The target was TFB5, a subunit of the general transcription and DNA repair factor IIH from Saccharomycetales: MPRAIKGVLVECDPSIRALIIKIDSDSHDIVIQELDDTHLLIDQKKVDFVKAELNRMLAKNTYNPLDDEEAGS

The starting binder was a nanobody, numbered here sequentially along its chain: EVQLVESGGGLVQPGGSLRLSCAASGFPFQLSYMSWVRQAPGKGLEWVATIRTDGSSTDYVDSVKGRFTISRDNAKKSLYLQMNSLRAEDTAVYYCAAALLKGEGDPLSFDYRGQGTLVTVSS

Computed backbone of the complex, before any changes:
């Protein structure tokens, strides 16, 4: 089955959304479109990388992202 | 280490009730979408219900609507499934599942899944 390169709509907590945008801040090759507070369109090829980076960031930061989250609402 | 431990399964008569629990550790439970999925003997995995990170939204497979209620307690890092009016077709191993990202396509795509708890509905 051929694989097409496309965007994948993801829903996540606003603090996780912010971390994804931070991960994408240097290269701008991950987030295709910022839709709303809980939704992003992400390059399908980058989803596994994003999951790995989220796990690394959350583990490094003692897995309490509420302490790192600015009041974004 | 991530752990999801289901409990509360057992043998129950049709029309009966059970309450399943899932104790979570090792990941940011309060930031995860939580789901129940089940696998009947000899069948594939079926999605049952999902609850939003803060509990504000729930969704259910049509066959359990009105009978099952998913809930969560973020302070206790626990997920629950209240099952009422049980039927023989509800017999399955029920799994607790977690994902940080929802909507990656397949509703059975999860970051973590537990070992399951067996529910048998038998007359």
């Amino acid at each position: 089955m051929p694989r097409a390169i496309k965007g994948v709509l993801v829903e996540c907590d606003p603090s996780i959304r912010a971390l994804i945008i931070k991960i994408d801040s240097d290269s701008h090759d991950i987030v295709i479109q910022e839709l709303d507070d809980t939704h992003l369109l992400i390059d399908q090829k980058k989803v596994d990388f994003v999951k790995a980076e989220l796990n690394r960031m959350l583990a490094k930061n003692t897995y309490n992202p509420l302490d790192d989250e600015e009041a974004g609402s | 280490e991530v752990q999801l431990v289901e409990s509360g399964g057992g043998l129950v008569q049709p029309g009966g009730s059970l309450r399943l629990s899932c104790a979570a550790s090792g990941f940011p439970f309060q930031l995860s979408y939580m789901s129940w999925v089940r696998q009947a003997p000899g069948k594939g995995l079926e999605w049952v219900a999902t609850i939003r990170t803060d509990g504000s939204s729930t969704d259910y497979v049509d066959s359990v609507k009105g009978r099952f209620t998913i809930s969560r307690d973020n302070a206790k890092k626990s997920l629950y499934l209240q099952m009422n009016s049980l039927r023989a077709e509800d017999t399955a191993v029920y799994y607790c599942a977690a994902a940080l990202l929802k909507g990656e396509g397949d509703p059975l795509s999860f970051d973590y899944r537990g070992q399951g708890t067996l529910v048998t509905v038998s007359s």

The site combined a target strand, V8 to E11, the following loop at C12 and D13, and a helical face bearing I16, V47, K51, L54, N55 and L58. The nanobody approached mainly through CDR1 and CDR3. All structures and binding effects here were computed, and experiments might show otherwise. Each mutant was made from the reference, meaning the best design up to that point, and compared with it.

The first mutant was Q30L/Y33N, in CDR1. Q30 had no steady contact, while Y33 hydrogen-bonded to target E11 and lay against E11 and C12. Of the two designs, the reference was the better predicted binder. The mutant could not be placed with confidence, possibly for want of the aromatic ring.

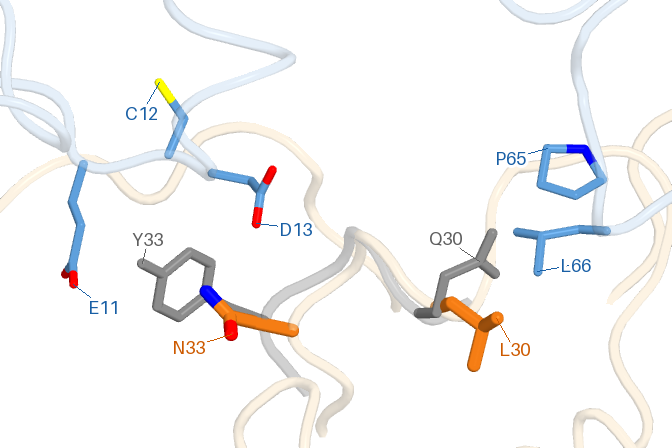
Y33N and Q30L near target E11, C12 and D13, with old side chains gray, new ones orange and target residues blue. Here and below, any dashes link polar atoms that lie close in one sampled model; some don't hold up in repeat predictions, and the text doesn't count them.

In L31W/Y33N/T53N/D111E, the same tyrosine was replaced along with L31, which rested on target D13 and I16, T53, which grazed D13, and D111, which formed a salt bridge with K51. Carrying these, the nanobody was predicted to bind far more weakly. No reliable pose emerged, and no single change could be blamed.

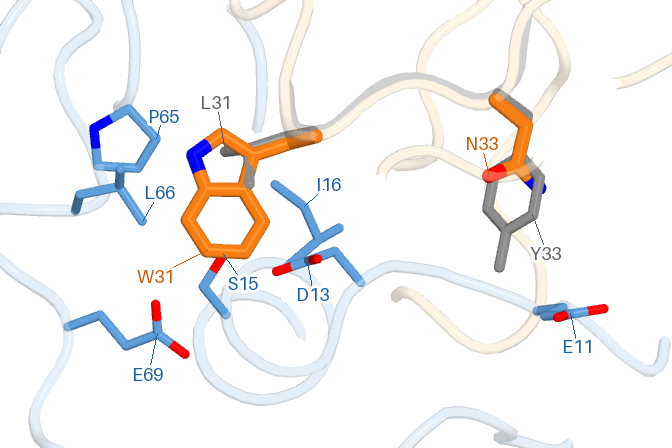
Y33N and L31W laid onto the earlier pose, near target E11, D13 and I16.

S32Y replaced a CDR1 serine that had no lasting contact. According to the model, it increased binding, and this mutant became the reference. The tyrosine only brushed target N55 and L58, but binder T53, L100 and L101 gained packing against target D13, I16 and V10, respectively. The ring may have helped seat the neighbouring loops.

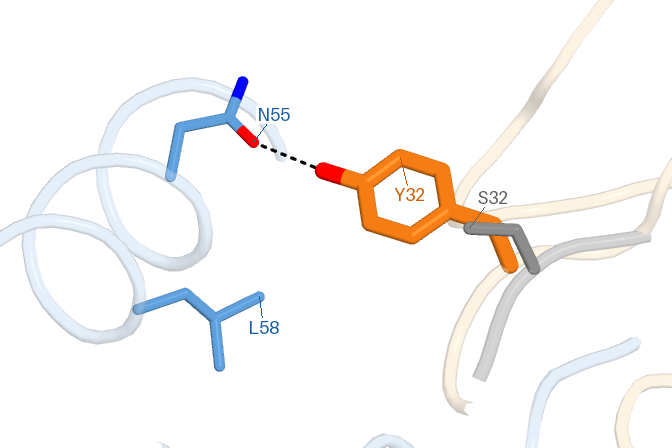
S32Y beside target N55 and L58.

D111W changed a CDR3 aspartate that now only skimmed target K51. Judged against the reference, it diminished predicted binding. The tryptophan covered target K51, L54 and N55, but binder T53 lost its packing on target D13, and the salt bridge to E11 passed from binder K102 to R52. The bulk perhaps disturbed the fit elsewhere.

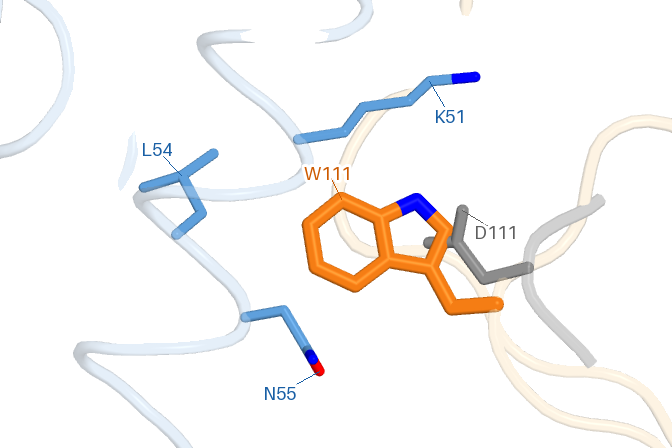
D111W beside target K51, L54 and N55.

Y33S removed the ring that lay on target E11 and C12 and hydrogen-bonded to E11. It rendered the nanobody a far poorer binder in the prediction. With no dependable pose after this lone change, a small hydroxyl-bearing side chain seemed no substitute for aromatic packing.

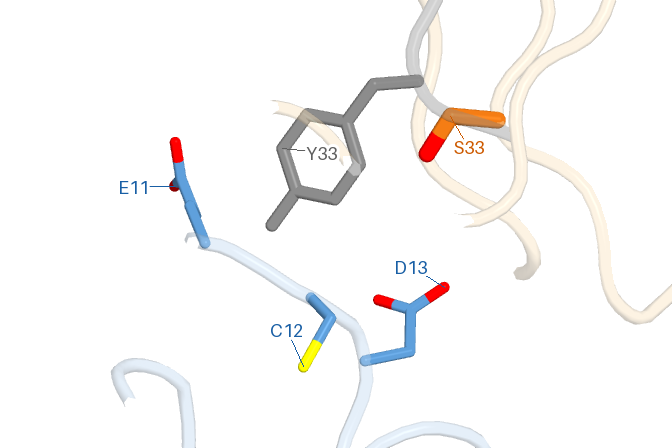
Y33S near target E11, C12 and D13.

L100V/K102H altered CDR3, where L100 touched target I16, L54 and L58, and K102 held target E11 through a backbone hydrogen bond, packing and a salt bridge. The better predicted binder was the mutant, and both changes were carried forward. V100 kept target I16 and L54, while H102 kept only the backbone bond. Binder Y32 now packed against target L58, and binder R52 and S109 engaged target E11 and K51, respectively. The shorter valine may have made room for Y32.

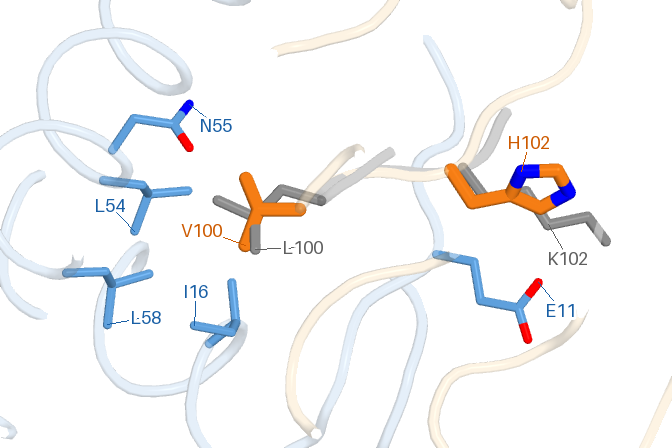
L100V and K102H among target E11, I16, L54 and L58.

L31P/Y112T replaced the leucine on target D13 and I16 and a CDR3 tyrosine that packed against and hydrogen-bonded to target N55. With these changes, the nanobody was expected to be weaker than the reference. It adopted a different pose, with P31 out of steady contact and T112 pairing its backbone with target I5. The new contacts apparently did not repay the lost ones.

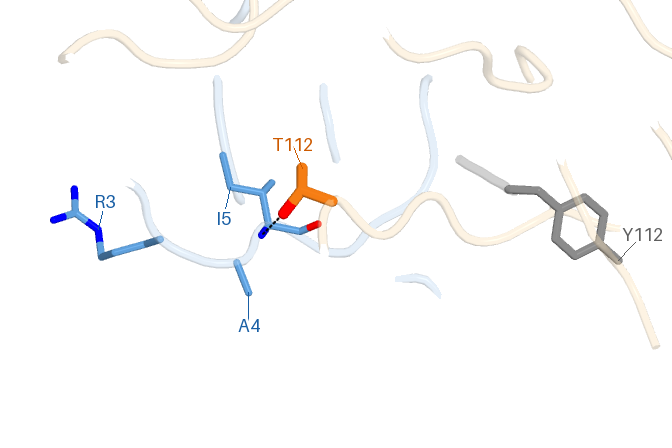
Y112T near target R3, A4 and I5, with the old binder laid onto the new pose.

D111N/Y112D changed neighbours that both leaned on target N55 and hydrogen-bonded to it. Modelled binding decreased sharply. There was no trustworthy pose to inspect, though exchanging a ring for a carboxylate could have sacrificed packing and brought in a charge that was costly to bury.

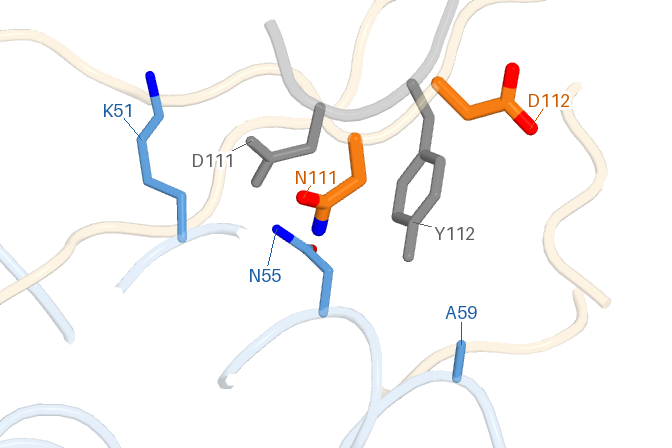
D111N and Y112D laid onto the earlier pose, near target K51, N55 and A59.

Y33F/V100L removed the hydroxyl from the tyrosine on target E11 and C12 and lengthened the valine on target I16 and L54. Relative to the reference, predicted binding was diminished. F33 kept its packing without the hydrogen bond, and L100 reached target L58 as binder Y32 lost it. Either change could have been responsible.

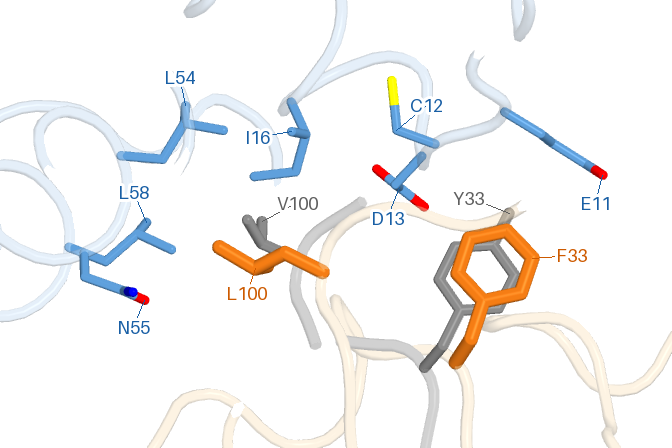
V100L and Y33F among target E11, C12, I16, L54 and L58.

L31F/A99H/V100L/H102I involved L31, on target D13 and I16; A99, without a steady partner; V100, on target I16 and L54; and H102, backbone-bonded to target E11. The set made the nanobody less potent in the model. F31 lay on target S15 and I16, H99 found no partner, and I102 preserved the backbone bond. L100 again took target L58 while Y32 lost it, a plausible part of the cost.

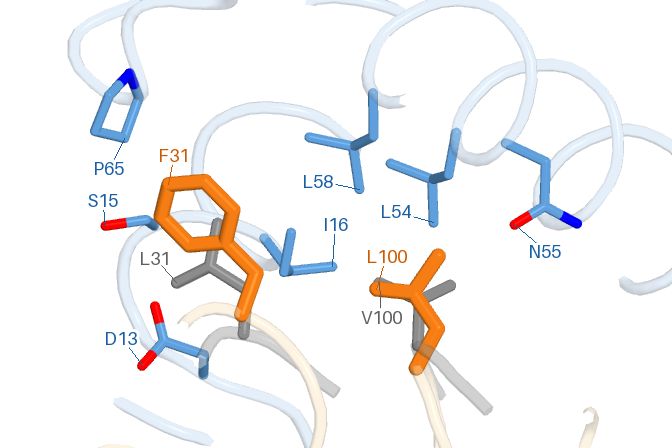
V100L and L31F near target S15, I16, L54 and L58.

D111E/Y112H exchanged the pair hydrogen-bonded to target N55 for a longer acid and a smaller ring. The reference was by far the better predicted binder. The pose shifted, both new residues made only glancing contact, and binder Y32 lost its own hydrogen bond to target N55. Similar chemistry was apparently insufficient without the same geometry.

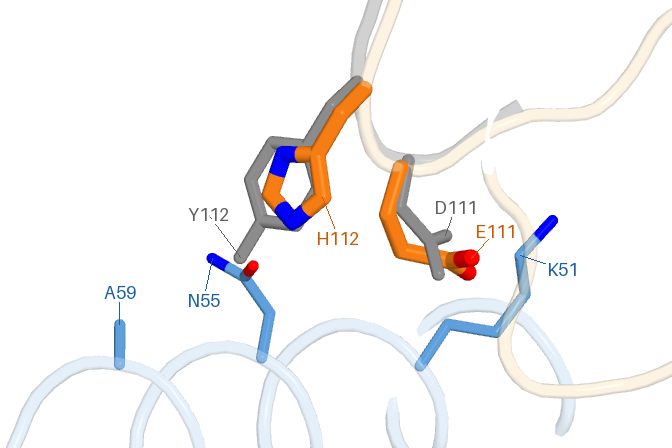
D111E and Y112H beside target K51, N55 and A59.

Y32T/H102Y replaced the tyrosine spanning target N55 and L58 and the histidine paired with the backbone of target E11. Carrying both, the nanobody was expected to bind much more weakly. Its pose was uncertain, but loss of the Y32 ring was a reasonable suspect given S32Y.

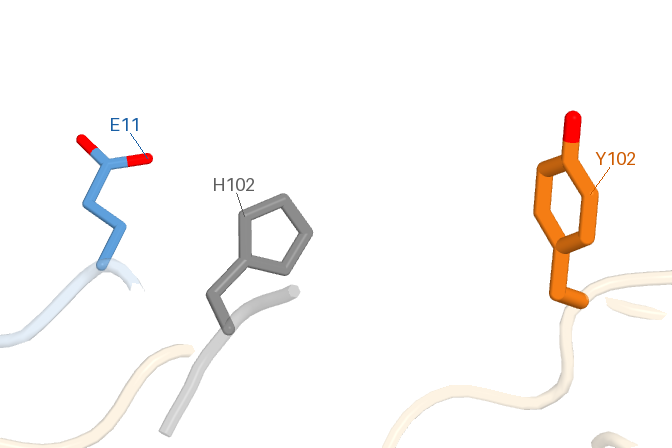
H102Y laid onto the earlier pose, beside target E11.

L31F/V100L/H102K/D106S changed the residues flanking target I16, the histidine at target E11, and an aspartate with no stable contact. According to the model, binding decreased. F31 spread over target D13, S15, I16 and L58, and K102 took over the E11 salt bridge from binder R52. These gains seemingly failed to offset the losses, which again included Y32 packing against target L58.

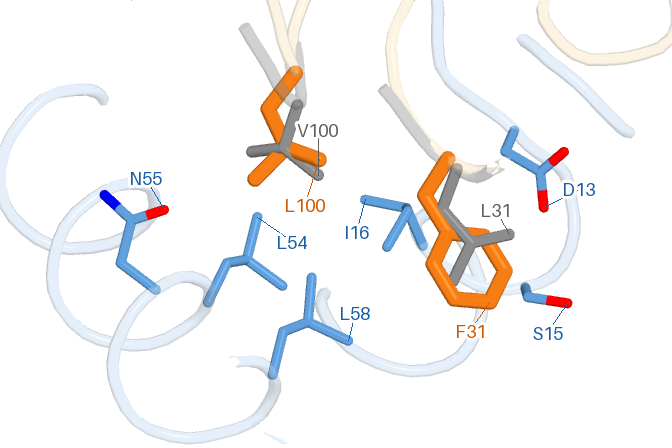
V100L and L31F among target D13, S15, I16 and L58.

V100L alone lengthened the side chain resting on target I16 and L54. Judged against the reference, it conferred weaker predicted binding. Leucine added target L58, but binder Y32 lost that contact, and binder R52 and Y112 lost their bonds to target E11 and N55. This isolated a preference for valine, probably because leucine crowded its neighbours.

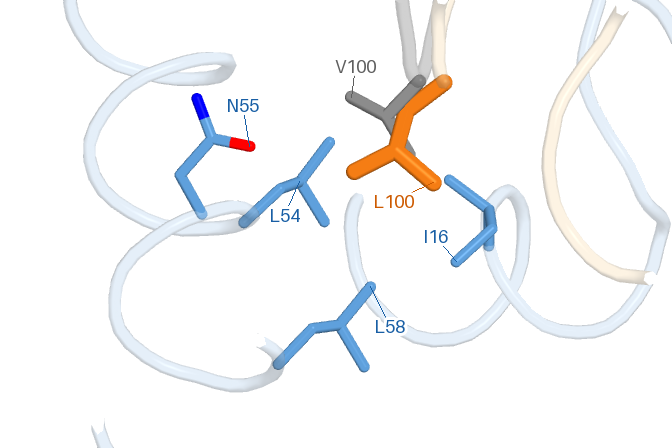
V100L beside target I16, L54, N55 and L58.

Y32G/L101R/G103E/Y112W replaced both tyrosines bonded to target N55, the leucine lying against target C12, K51 and L54, and a glycine grazing target L9. It left the nanobody far less potent in the prediction. No convincing pose was found. Arginine in a largely hydrophobic slot was one likely liability, and loss of the Y32 ring another.

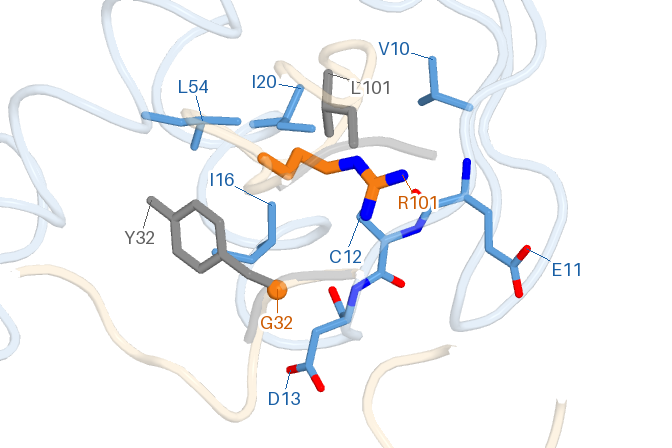
L101R and Y32G laid onto the earlier pose, near target V10, C12, I16 and L54.

G26T/S109D changed a CDR1 glycine that brushed target A59 and a CDR3 serine hydrogen-bonded to target K51. Neither mutant nor reference was clearly the better predicted binder, so the reference stayed. T26 made no steady contact, and D109 formed a salt bridge with target K51. That gain may have been cancelled by repulsion from target D48 and loss of the bond from binder Y112 to target N55.

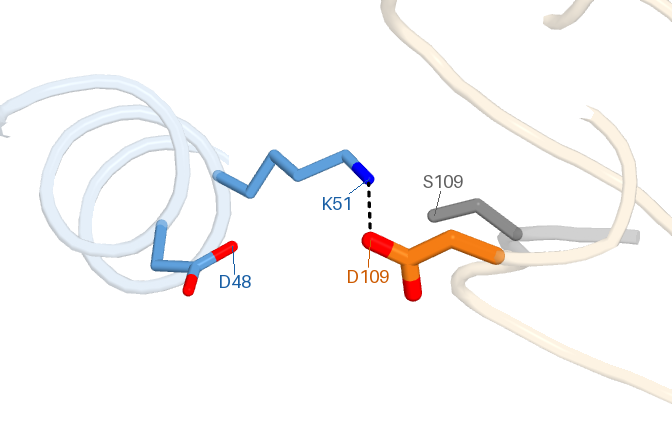
S109D near target D48 and K51.

G26T/S109Q changed the same glycine and serine, next to target A59 and K51. This nanobody was expected to bind about as well as the reference and was not kept. T26 skimmed target L58 and A59, and Q109 only grazed K51, suggesting that the serine's hydrogen bond mattered little.

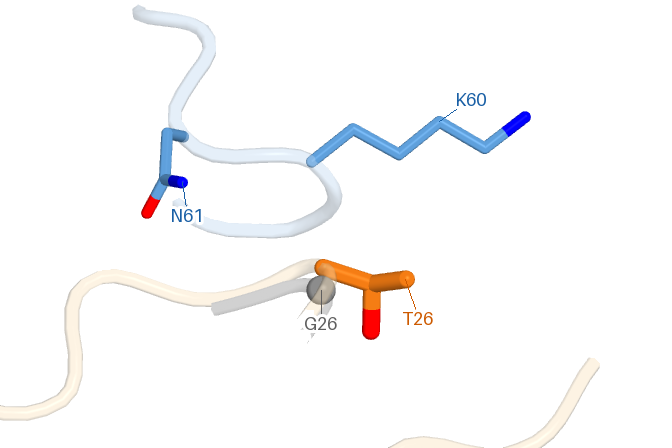
G26T near target K60 and N61.

L31Y/V100L/H102R/S109D altered the binder's contacts with target D13, I16, L54, E11 and K51. In the model, binding decreased. Y31 added target S15, and R102 and D109 formed salt bridges with target E11 and K51. However, the pose shifted and binder Y32 lost both target N55 and L58, consistent with crowding by L100.

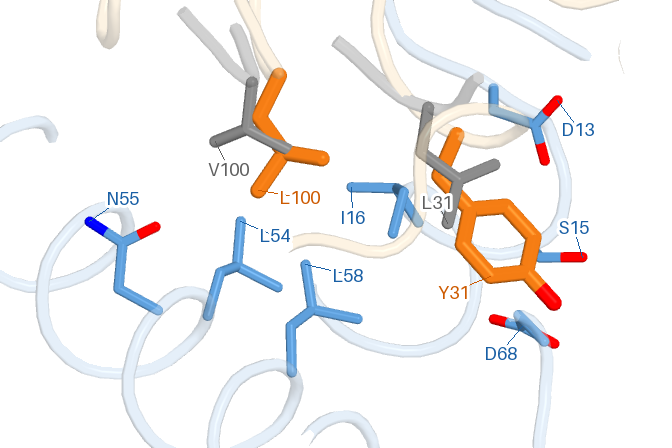
V100L and L31Y among target D13, S15, I16 and L58.

Y33F/H102K/G103L/S109D changed the tyrosine on target E11 and C12, the histidine backbone-bonded to E11, the glycine grazing L9 and the serine bonded to K51. Judged against the reference, it conferred improved predicted binding and was kept. F33 retained its packing, K102 retained the backbone bond, and D109 paired with target K51. L103 settled against target V10 and V47, while binder E104 gained packing and a backbone hydrogen bond with target L9. This longer grip on the strand was a plausible cause, although no mutant isolated G103L.

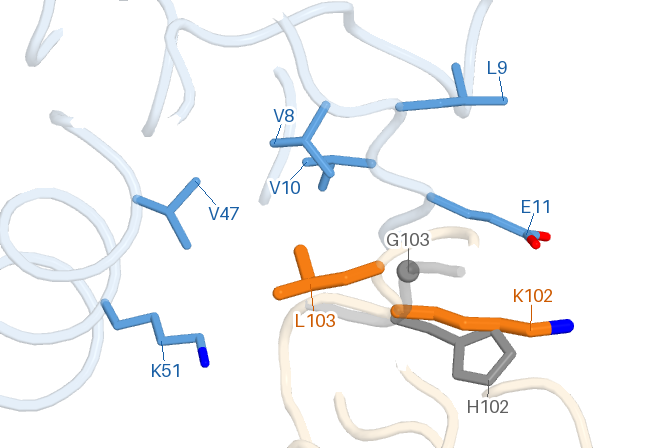
G103L and H102K beside target L9, V10, E11 and V47.

That mutant was the best overall, predicted to bind far better than the start, from which it differed by S32Y/Y33F/L100V/G103L/S109D: EVQLVESGGGLVQPGGSLRLSCAASGFPFQLYFMSWVRQAPGKGLEWVATIRTDGSSTDYVDSVKGRFTISRDNAKKSLYLQMNSLRAEDTAVYYCAAAVLKLEGDPLDFDYRGQGTLVTVSS

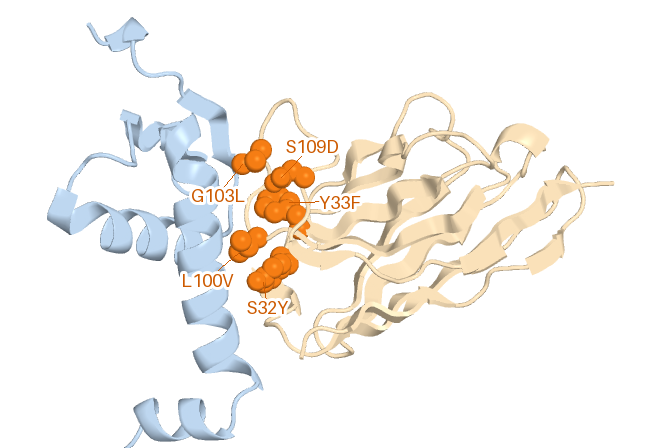
The whole final complex, with the target pale blue, the binder pale orange and side chains that differ from the start as orange spheres.

The predictions favored a CDR3 that paired with the target strand and laid hydrophobic side chains beside it. Binder positions 102 and 104 supplied backbone bonds to target E11 and L9, and the bond at 102 survived several different side chains. Binder V100, L101 and L103 together covered target V10, C12, I16, V47 and L54. In CDR1, the favored arrangement was leucine at 31 against target D13 and I16, tyrosine at 32 against L58, and an aromatic ring at 33 over E11 and C12. Around this core, binder R52, T53 and D109 offered polar partners to target E11, D13 and K51, though an added salt bridge was no guarantee of improvement.

The clearest things to avoid were a small polar residue at binder position 33, leucine at 100 and tryptophan at 111. Mutants that replaced L31, Y32, L101 or Y112 also fared worse in the predictions, although always alongside other changes.